An aspartate at the end of a helix marks this site on the target, a NIF system FeS cluster assembly NifU C-terminal domain-containing protein from the Bacteroidota/Chlorobiota group. The binder is an antibody Fv, numbered sequentially along each chain. Nothing here is measured: every structure and every effect on binding is a model's prediction.

Target: MSENVSMTAAKDPGLRVQVEAALDTLRPYLEADGGSVRLVEITEEMVVELELLGACETCPMSSMTLRAGIEQAVKRSVPQINRVEAVNV

Starting design: VH: EVQLVQSGAEVKKPGSSVKVSCKASGGTYTVVIDSWVRQAPGQGLEWMGGIISALELINYAQKFQGRVTITADESTSTAYMELSSLRSEDTAVYYCARRFRQGGVTEYSWGQGTLVTVSS VL: NFMLTQPHSVSESPGKTVTISCTRSSGSIGSHYVYWYQQRPGSAPTTVIYLNDERPSGVPDRFSGSIDSSSNSASLTISGLKTEDEADYYCQSGVGPLTPPVFGGGTKLTVL

Predicted complex (target, then binder):
């Protein structure tokens, strides 16, 4: 039994909604420190591609730790996600 | 209004540790950032570190790396700062500076301070 | 890796206006939000300006903050000075673990 989970998940419009909901729970914490995020795309490999904004964009050391924290939160809510990447850093 | 109350003053010997608490009370709120800042006598403000518990995101000032631990207990609305291997130059007032979200507005509050005296 | 420079002291008469500068040594002042704290002798700091120019509830509107890109600085302006405004004032760039803050050295305001 073989399933193409990447193709199915990438074309599931409910998946984007679930990822956005997970990001919305994080936005108050990011905004308090001067940052924000925007969901760009979810790839067929189940990679969430984000654009980091404000303070999240300008601190490379913090963006590495932040990316890991965002990834954990997203994967907790949406277990199908493999990882989270920032495309504009 | 959210109020921040810190634990009482402490006198410590060199080489020991101190753990300062900072409890928030007063209504319904979400803690968004917990930060710790200290002030040596007659000196300015010095950031020690901070935590965003919801993201498991922690950052310490390089000067304190390896000696400081910052934690938060959401169930009691209490943040903690522990500083180990104390030296006389660690004598200072230690402040929590906590950021809260309440009703869509972010509040910015300081605790009353905790004097830690390190004497031989 | 930058510094924030404030004048060591400023003074002005009651009823007048004072401006306290906070100049960033490298990189743009606009890269991070600036915060201002008031600290009276023997007391904890209180926030008087956050996010460059916003006032917390309870802070009078005679306190204002601004950013000047051309001088690479932030400013705290206090109009209608009162004797109760006599305090140390600190600027800060950044507030949390994403943007580790840098504090200015502080400015002693005397109201004569």
């Amino acid at each position: 039994m073989s399933e193409n989970v990447s193709m199915t998940a990438a074309k599931d419009p409910g998946l984007r909604v679930q990822v956005e909901a997970a990001l919305d729970t994080l936005r108050p914490y990011l905004e308090a420190d001067g940052g924000s995020v925007r969901l760009v795309e979810i790839t067929e490999e189940m990679v969430v591609e984000l654009e980091l904004l404000g303070a999240c964009e300008t601190c490379p050391m913090s963006s590495m730790t932040l990316r890991a924290g965002i990834e954990q939160a997203v994967k907790r809510s949406v277990p199908q996600i493999n990882r989270v990447e920032a495309v504009n850093v | 209004e959210v109020q921040l109350v810190q634990s009482g003053a402490e006198v410590k010997k060199p080489g020991s540790s101190v753990k300062v608490s900072c409890k928030a009370s007063g209504g319904t709120y979400t803690v968004v950032i917990d930060s710790w800042v200290r002030q040596a006598p007659g000196q300015g403000l010095e950031w020690m570190g901070g935590i965003i518990s919801a993201l498991e995101l922690i950052n310490y000032a390089q000067k304190f790396q390896g000696r400081v631990t910052i934690t938060a207990d959401e169930s009691t609305s209490t943040a903690y700062m522990e500083l180990s291997s104390l030296r006389s130059e660690d004598t200072a007032v230690y402040y929590c500076a906590r950021r809260f979200r309440q009703g869509g507005v972010t509040e910015y509050s300081w605790g009353q301070g905790t004097l830690v005296t390190v004497s031989s | 890796n930058f510094m924030l420079t404030q004048p060591h002291s400023v003074s002005e008469s009651p009823g007048k206006t004072v401006t306290i500068s906070c100049t960033r040594s490298s990189g743009s002042i606009g890269s991070h939000y600036v915060y201002w704290y008031q600290q009276r002798p023997g007391s904890a700091p209180t926030t008087v300006i956050y996010l460059n120019d916003e006032r917390p509830s309870g802070v009078p509107d005679r306190f204002s903050g601004s950013i000047d890109s051309s001088s690479n600085s932030a400013s705290l302006t206090i109009s209608g000075l009162k004797t109760e405004d006599e305090a140390d004032y600190y600027c800060q760039s950044g507030v949390g673990p994403l943007t580790p803050p840098v504090f200015g050295g502080g400015t002693k305001l005397t109201v004569l």

At the start, CDR-L3 of VL hydrogen-bonds to target Asp33, while CDR-H1 and CDR-H2 of VH gather around target Tyr29. Each candidate is made from the best design so far and compared with it, and mutations carry forward only if it ranks better.

What happens on changing VH Ala54 to Trp, in CDR-H2?

The candidate ranks far worse. Alanine rests against target Tyr29, whereas with tryptophan the model cannot place the antibody reliably. The broad, rigid ring may not fit there.

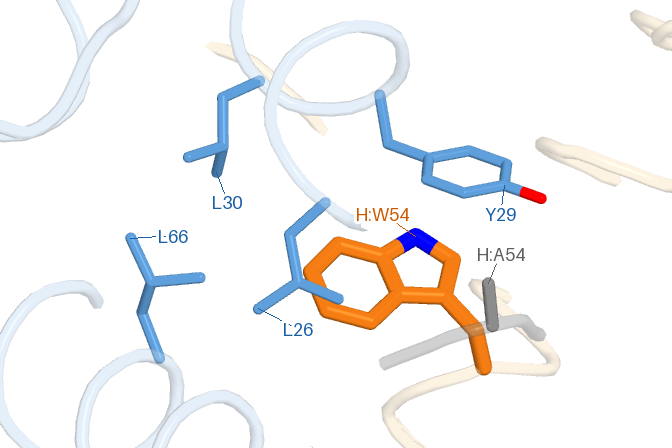
VH Ala54 to Trp, with the old side chain gray, the new one orange, and target Leu26, Tyr29, Leu30 and Leu66 blue. Dashes in these pictures mark polar contacts in a single prediction; the description keeps to bonds found in a majority of the models.

How does VL Gly96 to Lys, in CDR-L3, fare?

It is predicted to be strongly deleterious. The glycine backbone hydrogen-bonds to target Asp33, and lysine yields no dependable complex. Although its charge complements aspartate, the loop may need glycine's small size or flexibility.

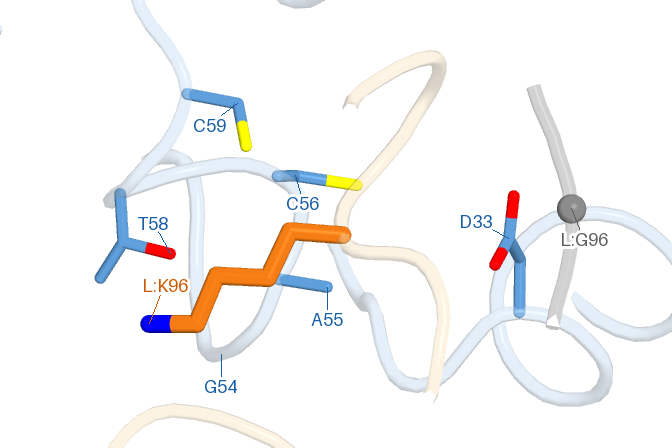
VL Gly96 to Lys, overlaid on the earlier pose near target Asp33, Ala55 and Cys56.

What about VH Val32 to Leu together with VH Glu107 to Gln?

This pair ranks better and is carried forward. In CDR-H1, leucine keeps valine's contacts with target Tyr29 and Ala32 and also reaches Pro28, which VH Arg101 releases. Position 107, in CDR-H3, has no lasting contact either way. Wider hydrophobic coverage is a plausible reason, but neither mutation is tested alone.

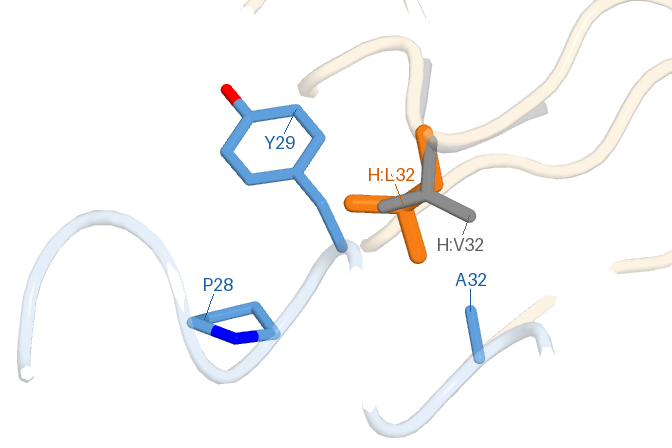
VH Val32 to Leu beside target Pro28, Tyr29 and Ala32.

Does VL Pro97 to Ala make a difference?

Yes, the candidate is predicted to bind more weakly. Both residues only graze target Asp33 and Ser62, so contacts do not explain it. Proline's ring may help hold CDR-L3 in shape.

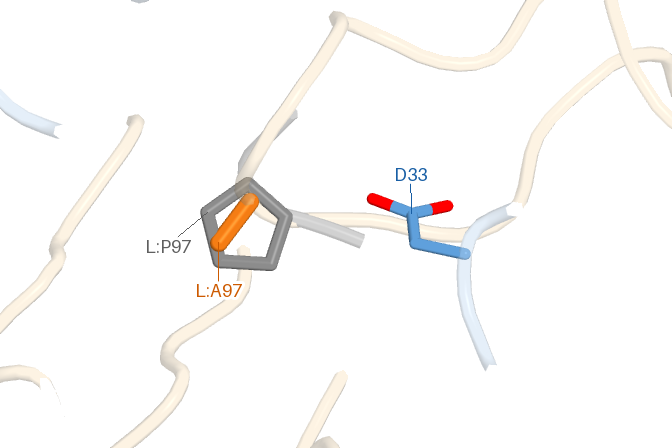
VL Pro97 to Ala beside target Asp33.

What comes of pairing VH Ile33 to Val with VL Pro97 to Arg?

Binding becomes far less likely, by the model. The isoleucine, in CDR-H1, lies against target Ala32 and Asp33, while the proline hardly meets the target. With both replaced, no convincing pose emerges, and either mutation could be responsible.

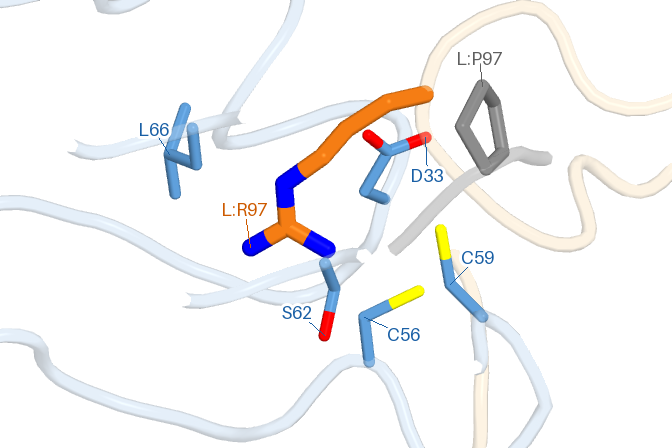
VL Pro97 to Arg with target Asp33, Cys56, Cys59, Ser62 and Leu66.

And VL Val95 to Asp combined with VL Gly96 to Lys?

The combination ranks far worse. Valine's packing and glycine's backbone bond both involve target Asp33, and the mutant has no reliable pose. The lysine is already damaging alone, so the aspartate's share is unclear.

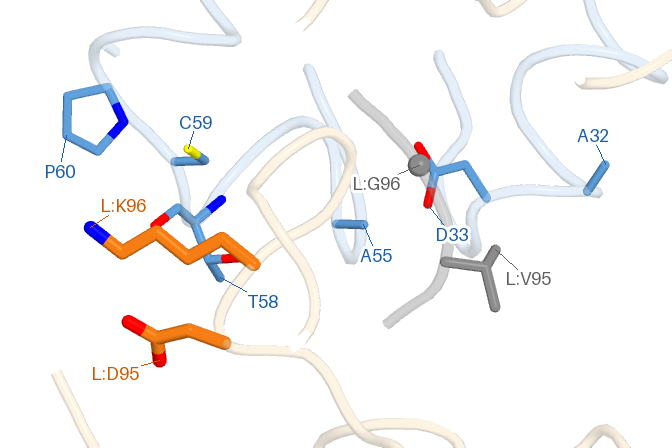
VL Val95 to Asp and Gly96 to Lys, overlaid on the earlier pose near target Ala32, Asp33 and Cys59.

Where does VL Gly96 to Ile rank?

It ranks worse. The backbone bond to target Asp33 disappears and the antibody shifts. VL Tyr35 gains a hydrogen bond to the backbone of target Ala32, but CDR-H1 loses packing against target Tyr29 and Ala32. A side chain here seems to disturb both chains' fit.

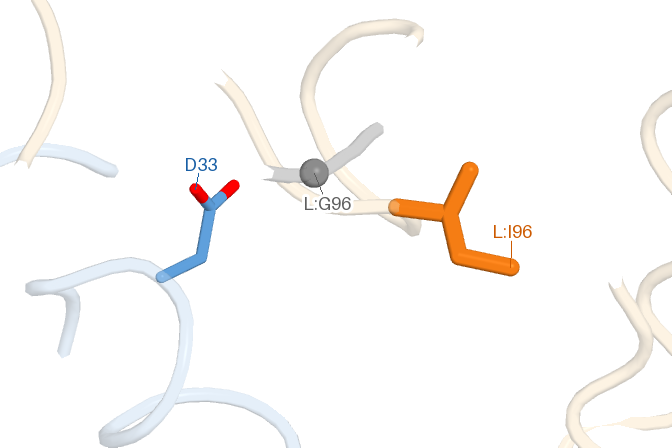
VL Gly96 to Ile beside target Asp33.

What does VL Val95 to Asp do by itself?

The predicted effect is strongly deleterious. Valine sits against target Asp33, and with aspartate the model finds no trustworthy arrangement. Repulsion between neighbouring carboxylates is a likely cause.

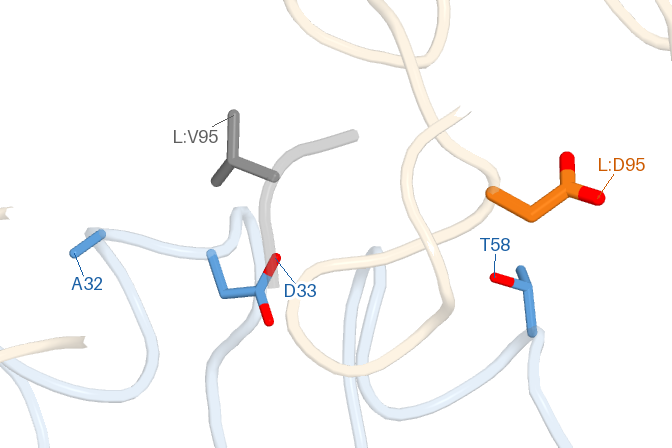
VL Val95 to Asp, overlaid on the earlier pose near target Ala32, Asp33 and Thr58.

How do VH Arg99 to Leu and VL Pro97 to Phe fare together?

They are predicted to weaken binding. In CDR-H3, leucine brushes target Ala32 where arginine has no steady contact. Phenylalanine engages much more than proline, meeting target Tyr29, Leu30, Asp33 and Leu66. Yet the pose moves and CDR-H1 loses packing on target Tyr29 and Ala32, which may outweigh the gains. The two mutations' effects cannot be separated.

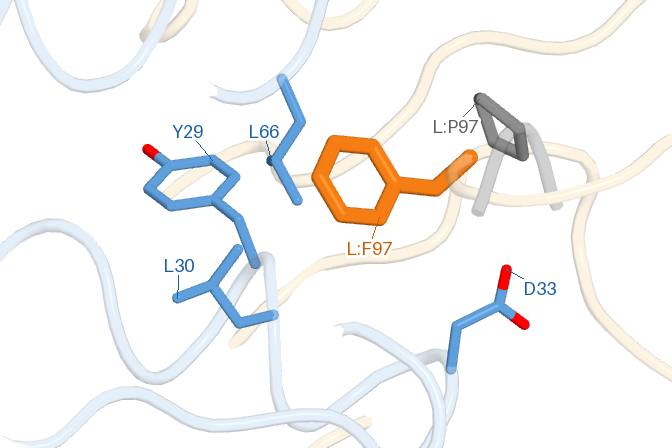
VL Pro97 to Phe among target Tyr29, Leu30, Asp33 and Leu66.

What is the effect of VH Ala54 to Lys?

The candidate is predicted to bind more tightly and becomes the best design so far. Lysine keeps the contact with target Tyr29 and adds Leu26, probably because its slender, flexible chain fits where tryptophan cannot. Elsewhere, VH Ile52 gains target Asp33 and VL Leu98 gains target Cys59 and Met61, while VL Thr99 leaves target Ala55.

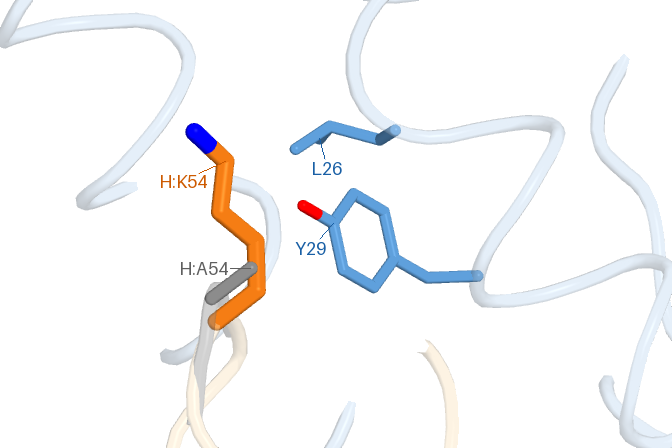
VH Ala54 to Lys beside target Leu26 and Tyr29.

How does the model judge VL Leu98 to Trp?

It judges binding less likely. Leucine bonds to target Asp33 through its backbone and nestles against Cys59 and Met61. Tryptophan still touches Asp33 but trades those interactions for target Leu30, Cys56 and Ser62, and VL Thr99 also loses its backbone bond to Asp33. The larger ring appears to rearrange the loop.

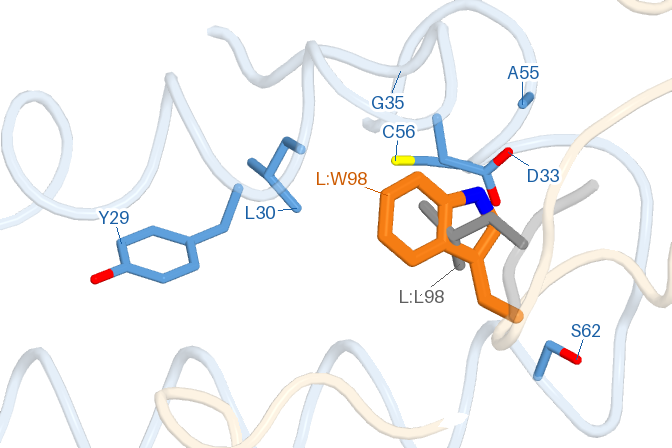
VL Leu98 to Trp with target Leu30, Asp33, Cys56 and Ser62.

What follows from VL Gly96 to Glu?

The mutation is predicted to be deleterious. The backbone bond to target Asp33 survives, but the antibody moves. VH Glu56 gains a salt bridge with target Arg76, while VH Ile33 and Ile52 come off target Asp33 and VH Leu55 comes off target Leu30. The new bridge apparently does not repay the lost packing.

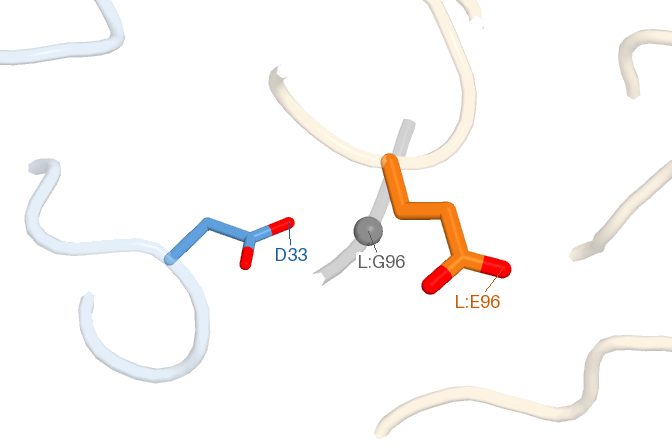
VL Gly96 to Glu beside target Asp33.

What if VL Val95 to Tyr accompanies VL Pro97 to Tyr?

The result ranks far worse. Position 95 goes from packing against target Asp33 to skimming it, while position 97 gains a backbone bond to it. VH Ile52 loses target Asp33, and VL Leu98 loses target Cys59 and Met61. Either ring might crowd the loop.

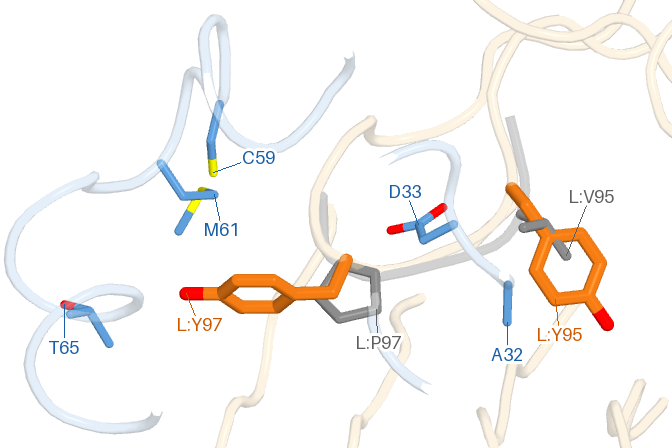
VL Val95 to Tyr and Pro97 to Tyr with target Ala32, Asp33, Cys59 and Met61.

How does VL Leu98 to Arg compare?

Predicted binding is much weaker. Arginine retains the backbone bond and packing at target Asp33, but touches Leu66 in place of Cys59 and Met61. A charged group probably suits this largely nonpolar patch poorly.

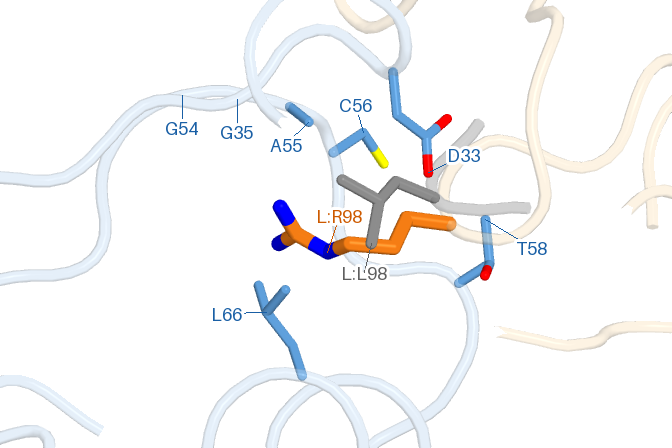
VL Leu98 to Arg with target Asp33, Cys56 and Leu66.

What happens with VL Pro97 to Tyr alone?

By the model, the candidate is far less likely to bind. Unlike the lightly touching proline, tyrosine makes a backbone bond to target Asp33 and leans on Ser62. However, VL Thr99 loses its backbone bond to Asp33, VH Ile52 its packing there, and VL Leu98 its contact with target Met61. This mutation could by itself account for the double tyrosine result.

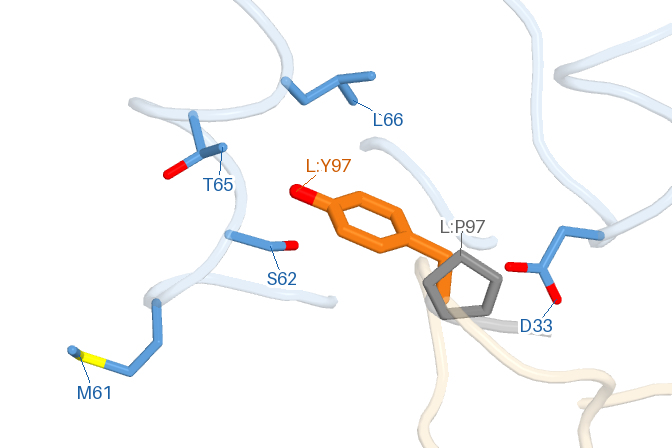
VL Pro97 to Tyr with target Asp33, Met61 and Ser62.

What does VH Arg101 to Gln, in CDR-H3, do?

It is predicted to be beneficial and is kept. In the best design so far, arginine lies against target Pro28, which glutamine only brushes. The contacts do not explain the gain, though shedding a charge with no evident partner might help.

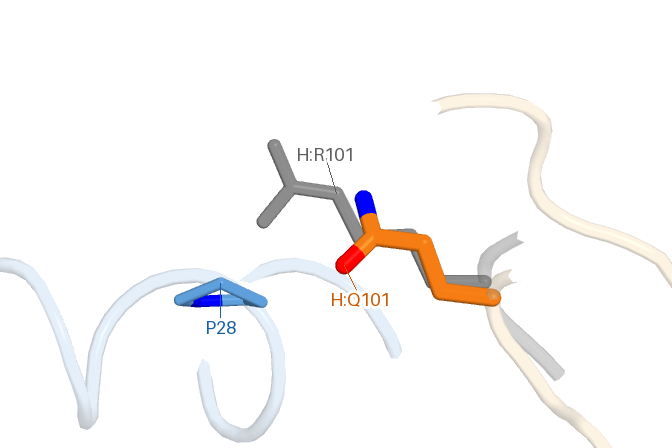
VH Arg101 to Gln beside target Pro28.

How does VH Leu55 to Lys, in CDR-H2, turn out?

It ranks far worse. Leucine sits among target Leu26, Leu30 and Ile70, and lysine leaves the model without a credible pose. Burying a charge in that hydrophobic cluster is probably too costly.

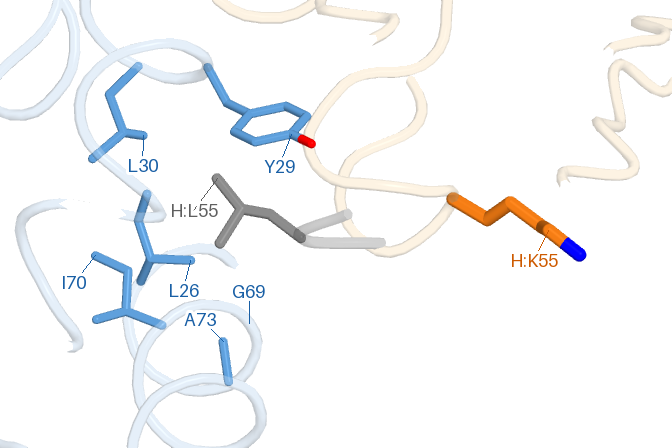
VH Leu55 to Lys, overlaid on the earlier pose near target Leu26, Leu30 and Ile70.

What about VL Leu98 to Ala?

The candidate is predicted to bind more weakly. Alanine preserves the backbone bond and packing at target Asp33 but does not reach Cys59 or Met61, suggesting that leucine's side chain contributes in its own right.

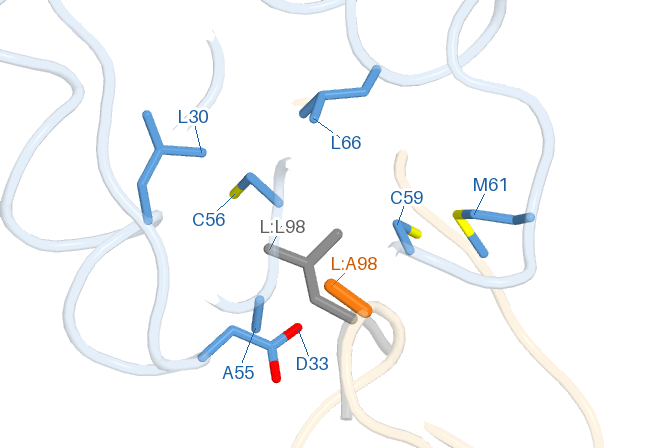
VL Leu98 to Ala with target Asp33, Cys59 and Met61.

The best design overall ranks far better than the start and carries Val32 to Leu, Ala54 to Lys, Arg101 to Gln and Glu107 to Gln, all in VH.

Final design: VH: EVQLVQSGAEVKKPGSSVKVSCKASGGTYTVLIDSWVRQAPGQGLEWMGGIISKLELINYAQKFQGRVTITADESTSTAYMELSSLRSEDTAVYYCARRFQQGGVTQYSWGQGTLVTVSS VL: NFMLTQPHSVSESPGKTVTISCTRSSGSIGSHYVYWYQQRPGSAPTTVIYLNDERPSGVPDRFSGSIDSSSNSASLTISGLKTEDEADYYCQSGVGPLTPPVFGGGTKLTVL

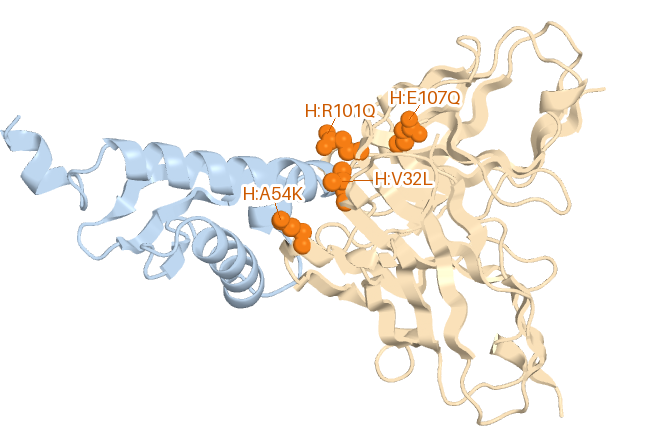
The final complex, with the target pale blue, the binder pale orange and side chains that differ from the start as orange spheres.

What, then, does this target want from a binder?

The predictions favor a CDR-L3 that holds target Asp33 with hydrogen bonds from the backbones of VL Gly96, Leu98 and Thr99 and from the threonine side chain. Among the residues tried in VL, they prefer valine at 95, glycine at 96, proline at 97 and leucine at 98, which reaches target Cys59 and Met61.

In VH, they favor nonpolar packing along the target's helices: Leu32 and Ile33 over the stretch from target Pro28 to Asp33, and Leu55 against target Leu26, Leu30 and Ile70. A long, flexible lysine suits VH 54, and neutral glutamine suits VH 101.

They disfavor a bulky ring at VH 54, positive charge at VH 55 or VL 98, negative charge at VL 95, and aromatic residues at VL 97 or 98. New contacts are not predicted to help when they displace the existing hold on target Tyr29, Ala32 and Asp33.